The target was a glyoxalase-like domain-containing protein from Cyanophyceae.

Target sequence: MKSGLVIYASDRQPLVNFYVHVFELVVRESEEDYTALISGDFELVVIQAPAAYMNSVTIENPPQARESTPIKPVFFTTEPLADLRARIQSMGGQCNLPEQEWSFNDHVVCDGWDVEGNIFQMCLLKKSLT

Starting nanobody, numbered sequentially along the chain: QVQLQESGGGLVQAGGSLRLSCAASGRTSKIYSMGWYRQAPGKERELVATITKRGVTYYADSVRGRFTIARDNAKNTVYLQMNSLNPEDTAVYYCNAVEMDPDDPDLEFYWGQGTQVTVSS

Here is the predicted structure of the unmutated complex.
């Protein structure tokens, strides 16, 4: 089964740049108002939102997590979370502190958010570190 | 600002192999990924395989396990080894380079002229 996510961006190109370099997604195609990114069976489509749709959205600098949305996409990683956290921060996003990491089954989980405050989870299999 | 030169296409019998190569020249320092798309008659262009500067690869399901992409960063060259070819692989294959840099979010696509691959039954 293939799965995907659509993000409506206030400013598409910086948001695409974040996901490409943080999670090393591959650009499948890019058109005037959207860019499709892929990794394995996952697709992320970033759509340039029309200005009218963004009227009620405030994007802060530095970005604040947009916690009013109850959905968090999960990115599974094999690298240490400290390295991924550093890369998120270098690309203008943010993460919860290491003290806020938790265990879910055999994974370590931590929330982060992109340059527009869209929340995601980083998920690392504990045994991949050893 | 980036020019792409493809080679290696041609006619091959089903079950055979071909190796495509594509060399990038010009301002190559911001190339994030290189790869191949293909377009069969009457169909839309589709991504076949791509590889990032750090070696992350993607393959279309139709070619996974049969095609292998590799990149020589020093030569700015990408190779596509195509094994176990079947007539459905017949298409024009286009080299592609994607330019995007952490410090410059502008996305640019560059395309080669295309090379014909024909697989006879």

All structures and binding outcomes here were computed predictions, and none was tested by experiment.

## Candidate 1: Val56Tyr and Met100His

As a result of Val56Tyr and Met100His, predicted affinity fell sharply. In the starting binder, Val56 in CDR2 touched target Glu24, while Met100 in CDR3 lay against Val16, Asn17, Val20 and His21 of a target helix. The candidate could not be placed reliably on the target, and the two mutations' effects could not be separated. The starting design remained the incumbent, the best so far and the basis for the next candidate.

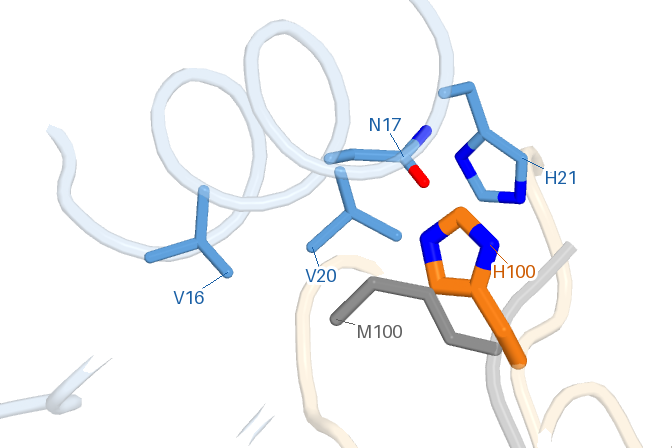
Met100His overlaid on the earlier pose, with the old side chain gray, the new one orange, and target Val16, Asn17, Val20 and His21 blue. Each close-up shows one of several predicted models, with close polar atoms joined by dashes; the discussion ignores those that don't recur across predictions.

## Candidate 2: Pro102Ser

Pro102Ser rendered the binder less potent in the prediction. This CDR3 proline had rested against target His21 and Met91, with a backbone hydrogen bond to Asn17. Serine held no stable contact, and binder Met100 also lost touch with target Val16. A small polar residue probably replaced neither the ring's nonpolar surface nor its restraint on the loop.

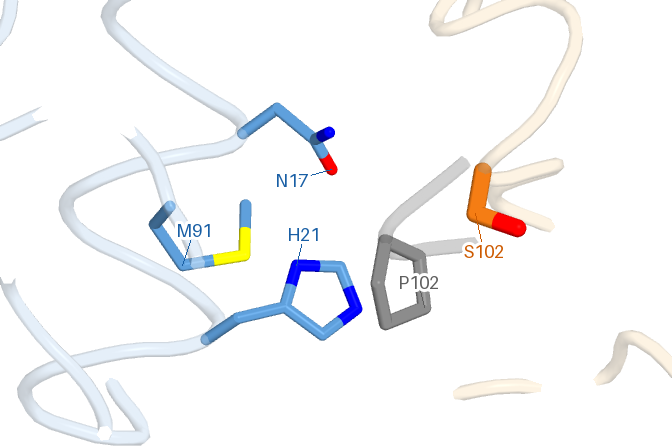
Pro102Ser beside target Asn17, His21 and Met91.

## Candidate 3: Asp106Asn

With Asp106Asn, the binder was predicted to bind about as tightly as before. Both residues at this CDR3 position only grazed target Gln13, suggesting that the negative charge mattered little. The mutation was not kept.

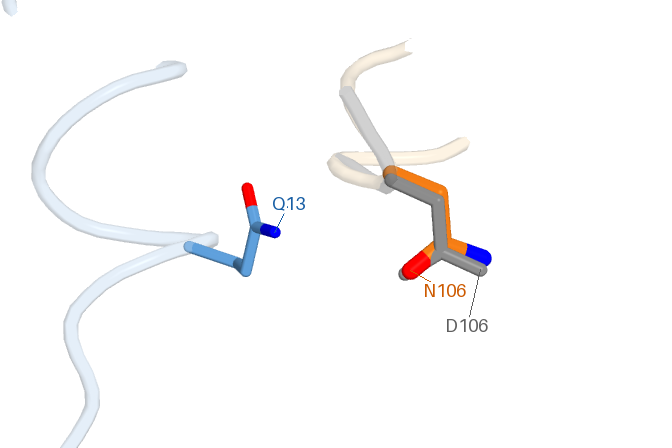
Asp106Asn near target Gln13.

## Candidate 4: Val56Phe and Pro102Ala

Due to Val56Phe and Pro102Ala, the modelled interaction was severely undermined. One mutation put an aromatic ring where valine had met target Glu24, and the other removed the ring that had met His21 and Met91. No trustworthy binding arrangement emerged, and neither mutation could be blamed alone.

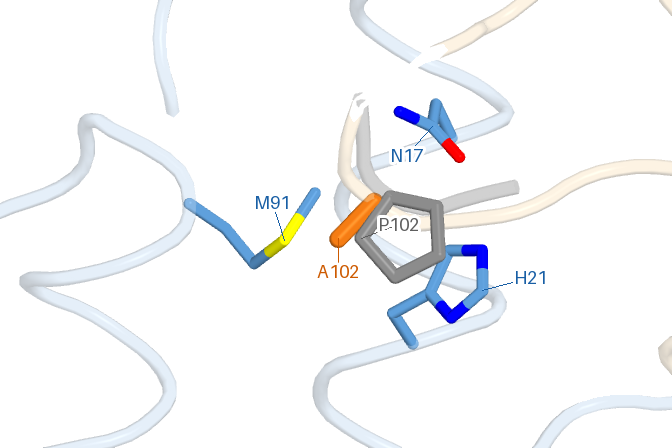
Pro102Ala with target Asn17, His21 and Met91.

## Candidate 5: Pro102Gly

As a result of Pro102Gly, much of the predicted affinity was lost, and the binder's position became uncertain. Glycine offered no side chain to target His21 and Met91 and allowed more backbone freedom than serine, which may explain its larger penalty.

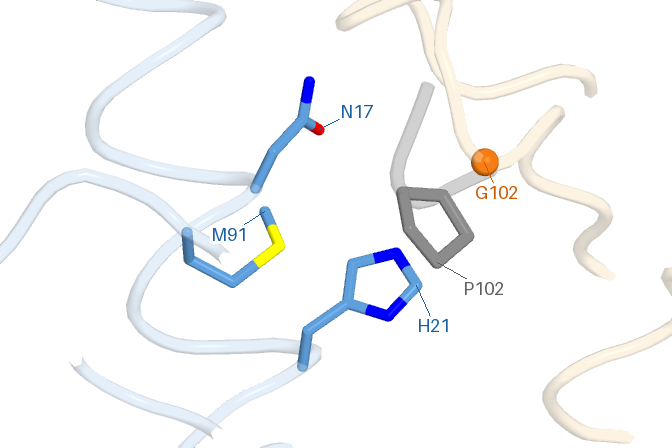
Pro102Gly with target Asn17, His21 and Met91.

## Candidate 6: Met100His

Met100His alone rendered the binder far less potent in the model, again without a reliable placement. It was therefore sufficient for a loss like that of candidate 1, leaving the effect of Val56Tyr unresolved. A rigid, polar imidazole probably fitted the helix surface around target Val20 less well than flexible, nonpolar methionine.

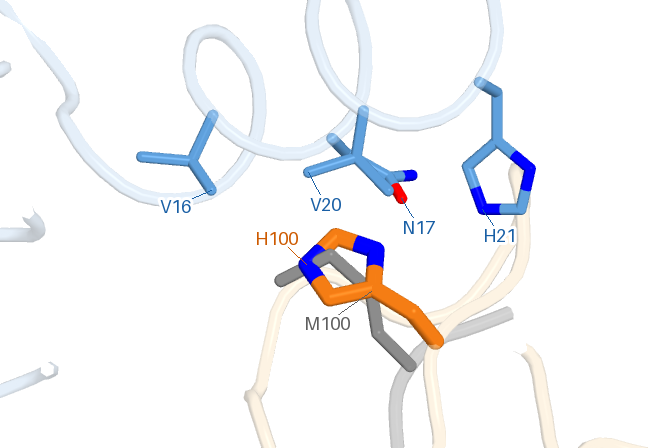
Met100His with target Val16, Asn17, Val20 and His21.

## Candidate 7: Asp101Ser

With Asp101Ser, the binder was predicted to bind more tightly, and this candidate became the incumbent. Both residues made the same backbone hydrogen bond from CDR3 to target Asn17, so the contacts did not explain the gain. Removing a charge may have lowered the cost of shedding water near the interface.

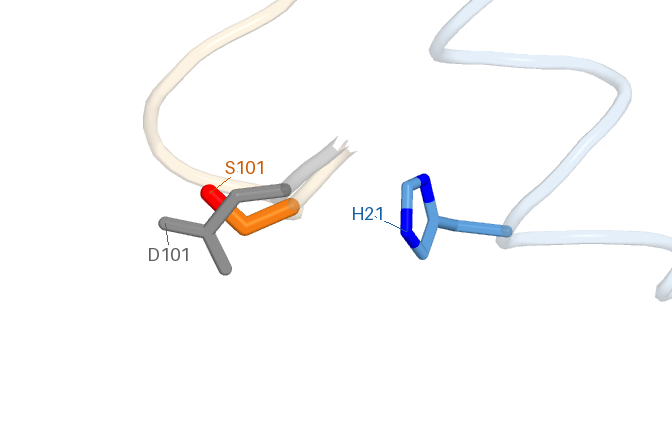
Asp101Ser shown with target His21.

## Candidate 8: Val56Thr and Pro105Ile

Val56Thr and Pro105Ile left the computed strength of the interaction essentially undisturbed. Threonine added a hydrogen bond to target Glu24, while isoleucine in CDR3 kept proline's contacts with target Gln13 and Asn17 and also reached Pro14. However, binder Ser101 lost its backbone hydrogen bond to Asn17. Gains and losses may have cancelled, and neither mutation was retained.

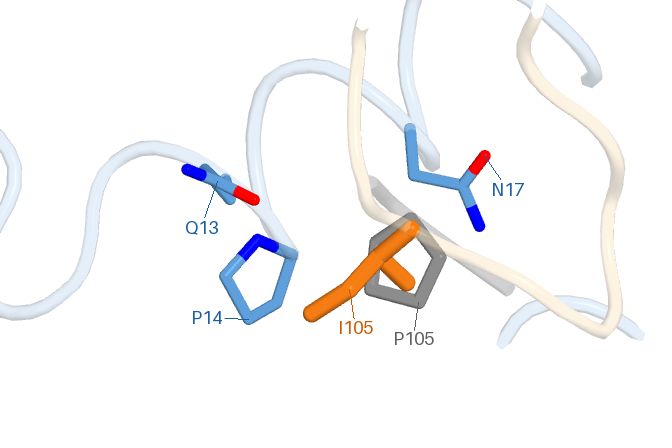
Pro105Ile beside target Gln13, Pro14 and Asn17.

## Candidate 9: Met100Leu

As a result of Met100Leu, predicted affinity rose. Leucine gave up methionine's contact with target Val16 but still lay against Asn17, Val20 and His21, and a backbone hydrogen bond to His21 appeared. Unlike histidine, it preserved the position's nonpolar character, and its compact shape may have seated the loop better on the helix. Leu100 joined Ser101 in the incumbent.

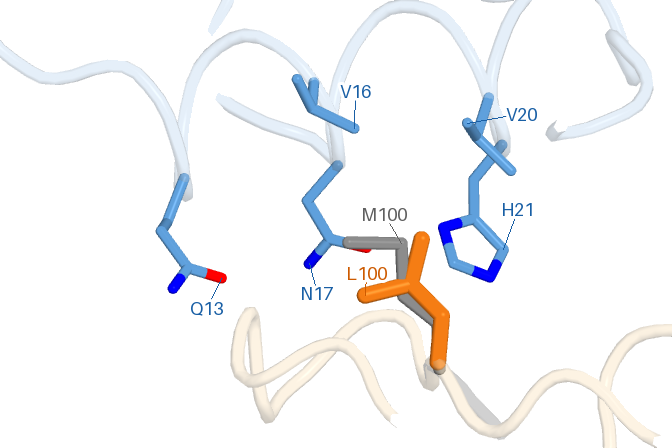
Met100Leu with target Gln13, Val16, Asn17, Val20 and His21.

## Candidate 10: Leu107Val

Leu107Val rendered the modelled binder far less potent. Leucine had reached from CDR3 to Val27 on a target strand, whereas valine touched Ser30 instead. Target His21 also lost its contact with binder Tyr32 and its backbone hydrogen bond with Leu100. The shorter, beta-branched side chain thus seemed to disturb the fit beyond its own site.

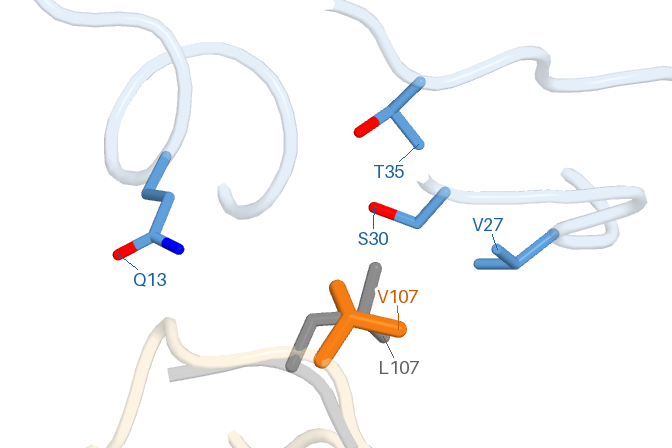
Leu107Val among target Gln13, Val27, Ser30 and Thr35.

## Candidate 11: Val56Tyr and Phe109Met

With Val56Tyr and Phe109Met, the binder was expected to bind more tightly, and both mutations entered the incumbent. Tyrosine kept the contact with target Glu24, extended to Val26, and formed hydrogen bonds to Ser39 and the backbone of Gly40. In CDR3, methionine retained phenylalanine's contact with target Val27 but not with Glu29. Tyrosine's reach and hydroxyl group offered a plausible explanation, although neither mutation was tested alone.

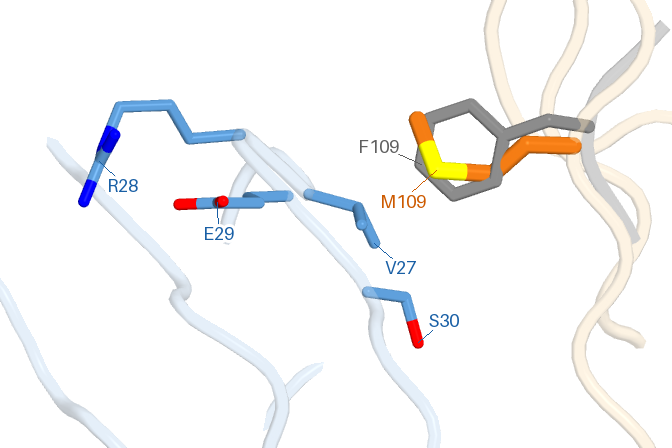
Phe109Met beside target Val27, Arg28, Glu29 and Ser30.

## Candidate 12: Arg54Ile and Pro102His

Due to Arg54Ile and Pro102His, the predicted interaction was greatly weakened, and no dependable pose was found. Isoleucine could not preserve the CDR2 arginine's salt bridge to target Glu24, while histidine replaced the proline that had fitted against His21 and Met91. Either change, or both, could have been responsible.

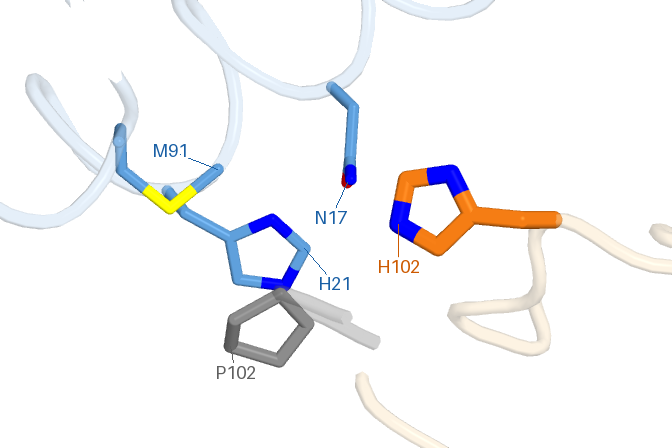
Pro102His overlaid on the earlier pose, with target Asn17, His21 and Met91.

## Candidate 13: Ser101Gly and Pro102Leu

As a result of Ser101Gly and Pro102Leu, computed affinity declined. The backbone hydrogen bond from binder position 101 switched from target Asn17 to His21. Leu102 kept proline's interactions with Asn17 and His21 but missed Met91. That missing contact or a looser loop may have contributed, though the mutations' shares were unknown.

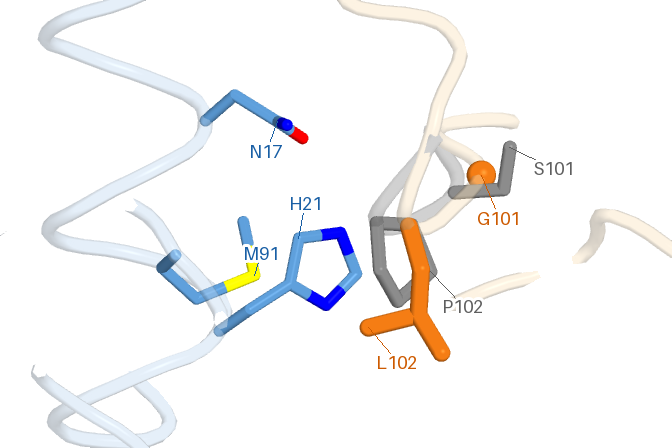
Ser101Gly and Pro102Leu beside target Asn17, His21 and Met91.

## Candidate 14: Arg54Ser

Arg54Ser rendered the binder neither clearly more nor less potent in the prediction, so the incumbent stood. A hydrogen bond replaced the salt bridge and packing with target Glu24, and binder Thr52 no longer leaned on that residue. Serine also removed a positive charge near target Arg87, and relief of this repulsion may have offset the losses.

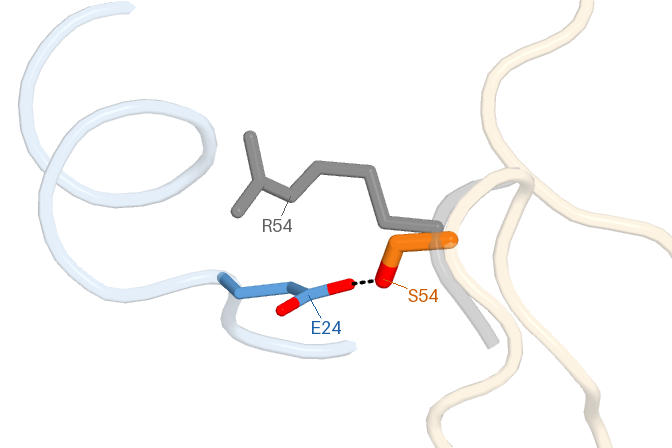
Arg54Ser beside target Glu24.

## Candidate 15: Gly55Arg and Pro102Tyr

With Gly55Arg and Pro102Tyr, the binder was predicted to bind far less tightly. Gly55 in CDR2 had brushed target Glu24, but arginine found no consistent partner. Tyr102 touched target His21, Arg87 and Met91, yet lacked the backbone hydrogen bond to Asn17. Elsewhere, binder Tyr58 gained contact with target Val26, while Tyr56 lost its hydrogen bond to Gly40. The added packing apparently did not compensate for disturbances in two loops, although neither mutation's effect was isolated.

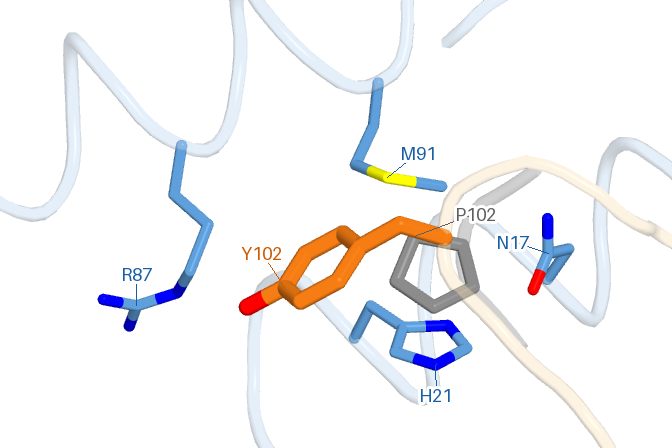
Pro102Tyr with target Asn17, His21, Arg87 and Met91.

## The resulting design

Candidate 11 was the best overall, carrying Val56Tyr, Met100Leu, Asp101Ser and Phe109Met. Its interface was confidently modelled, and its predicted binding was far better than that of the starting design.

Final sequence: QVQLQESGGGLVQAGGSLRLSCAASGRTSKIYSMGWYRQAPGKERELVATITKRGYTYYADSVRGRFTIARDNAKNTVYLQMNSLNPEDTAVYYCNAVELSPDDPDLEMYWGQGTQVTVSS

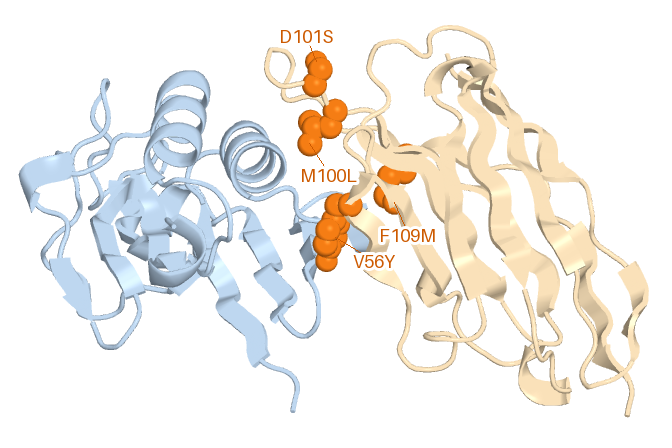
The final complex, with the target pale blue, the binder pale orange and the mutated side chains as orange spheres.

Against the target helix bearing Asn17, Val20 and His21, the predictions favored nonpolar leucine at binder position 100, small neutral serine at 101 and proline at 102. All three made backbone hydrogen bonds, and binder Tyr32 and Pro105 added packing. Target Val27 was covered by nonpolar Val98, Leu107 and Met109, while framework Tyr37 hydrogen-bonded to that strand's backbone. In CDR2, the favored design had polar residues at 52 and 54 facing target Glu24, and a tyrosine at 56 reaching Ser39 and Gly40, though its benefit was seen only alongside Met109.

Serine at binder position 54 and asparagine at 106 were tolerated. The predictions argued against histidine at 100, shortening Leu107 to valine, and replacing Pro102: every candidate lacking that proline fared worse, whether it was changed alone or with another residue.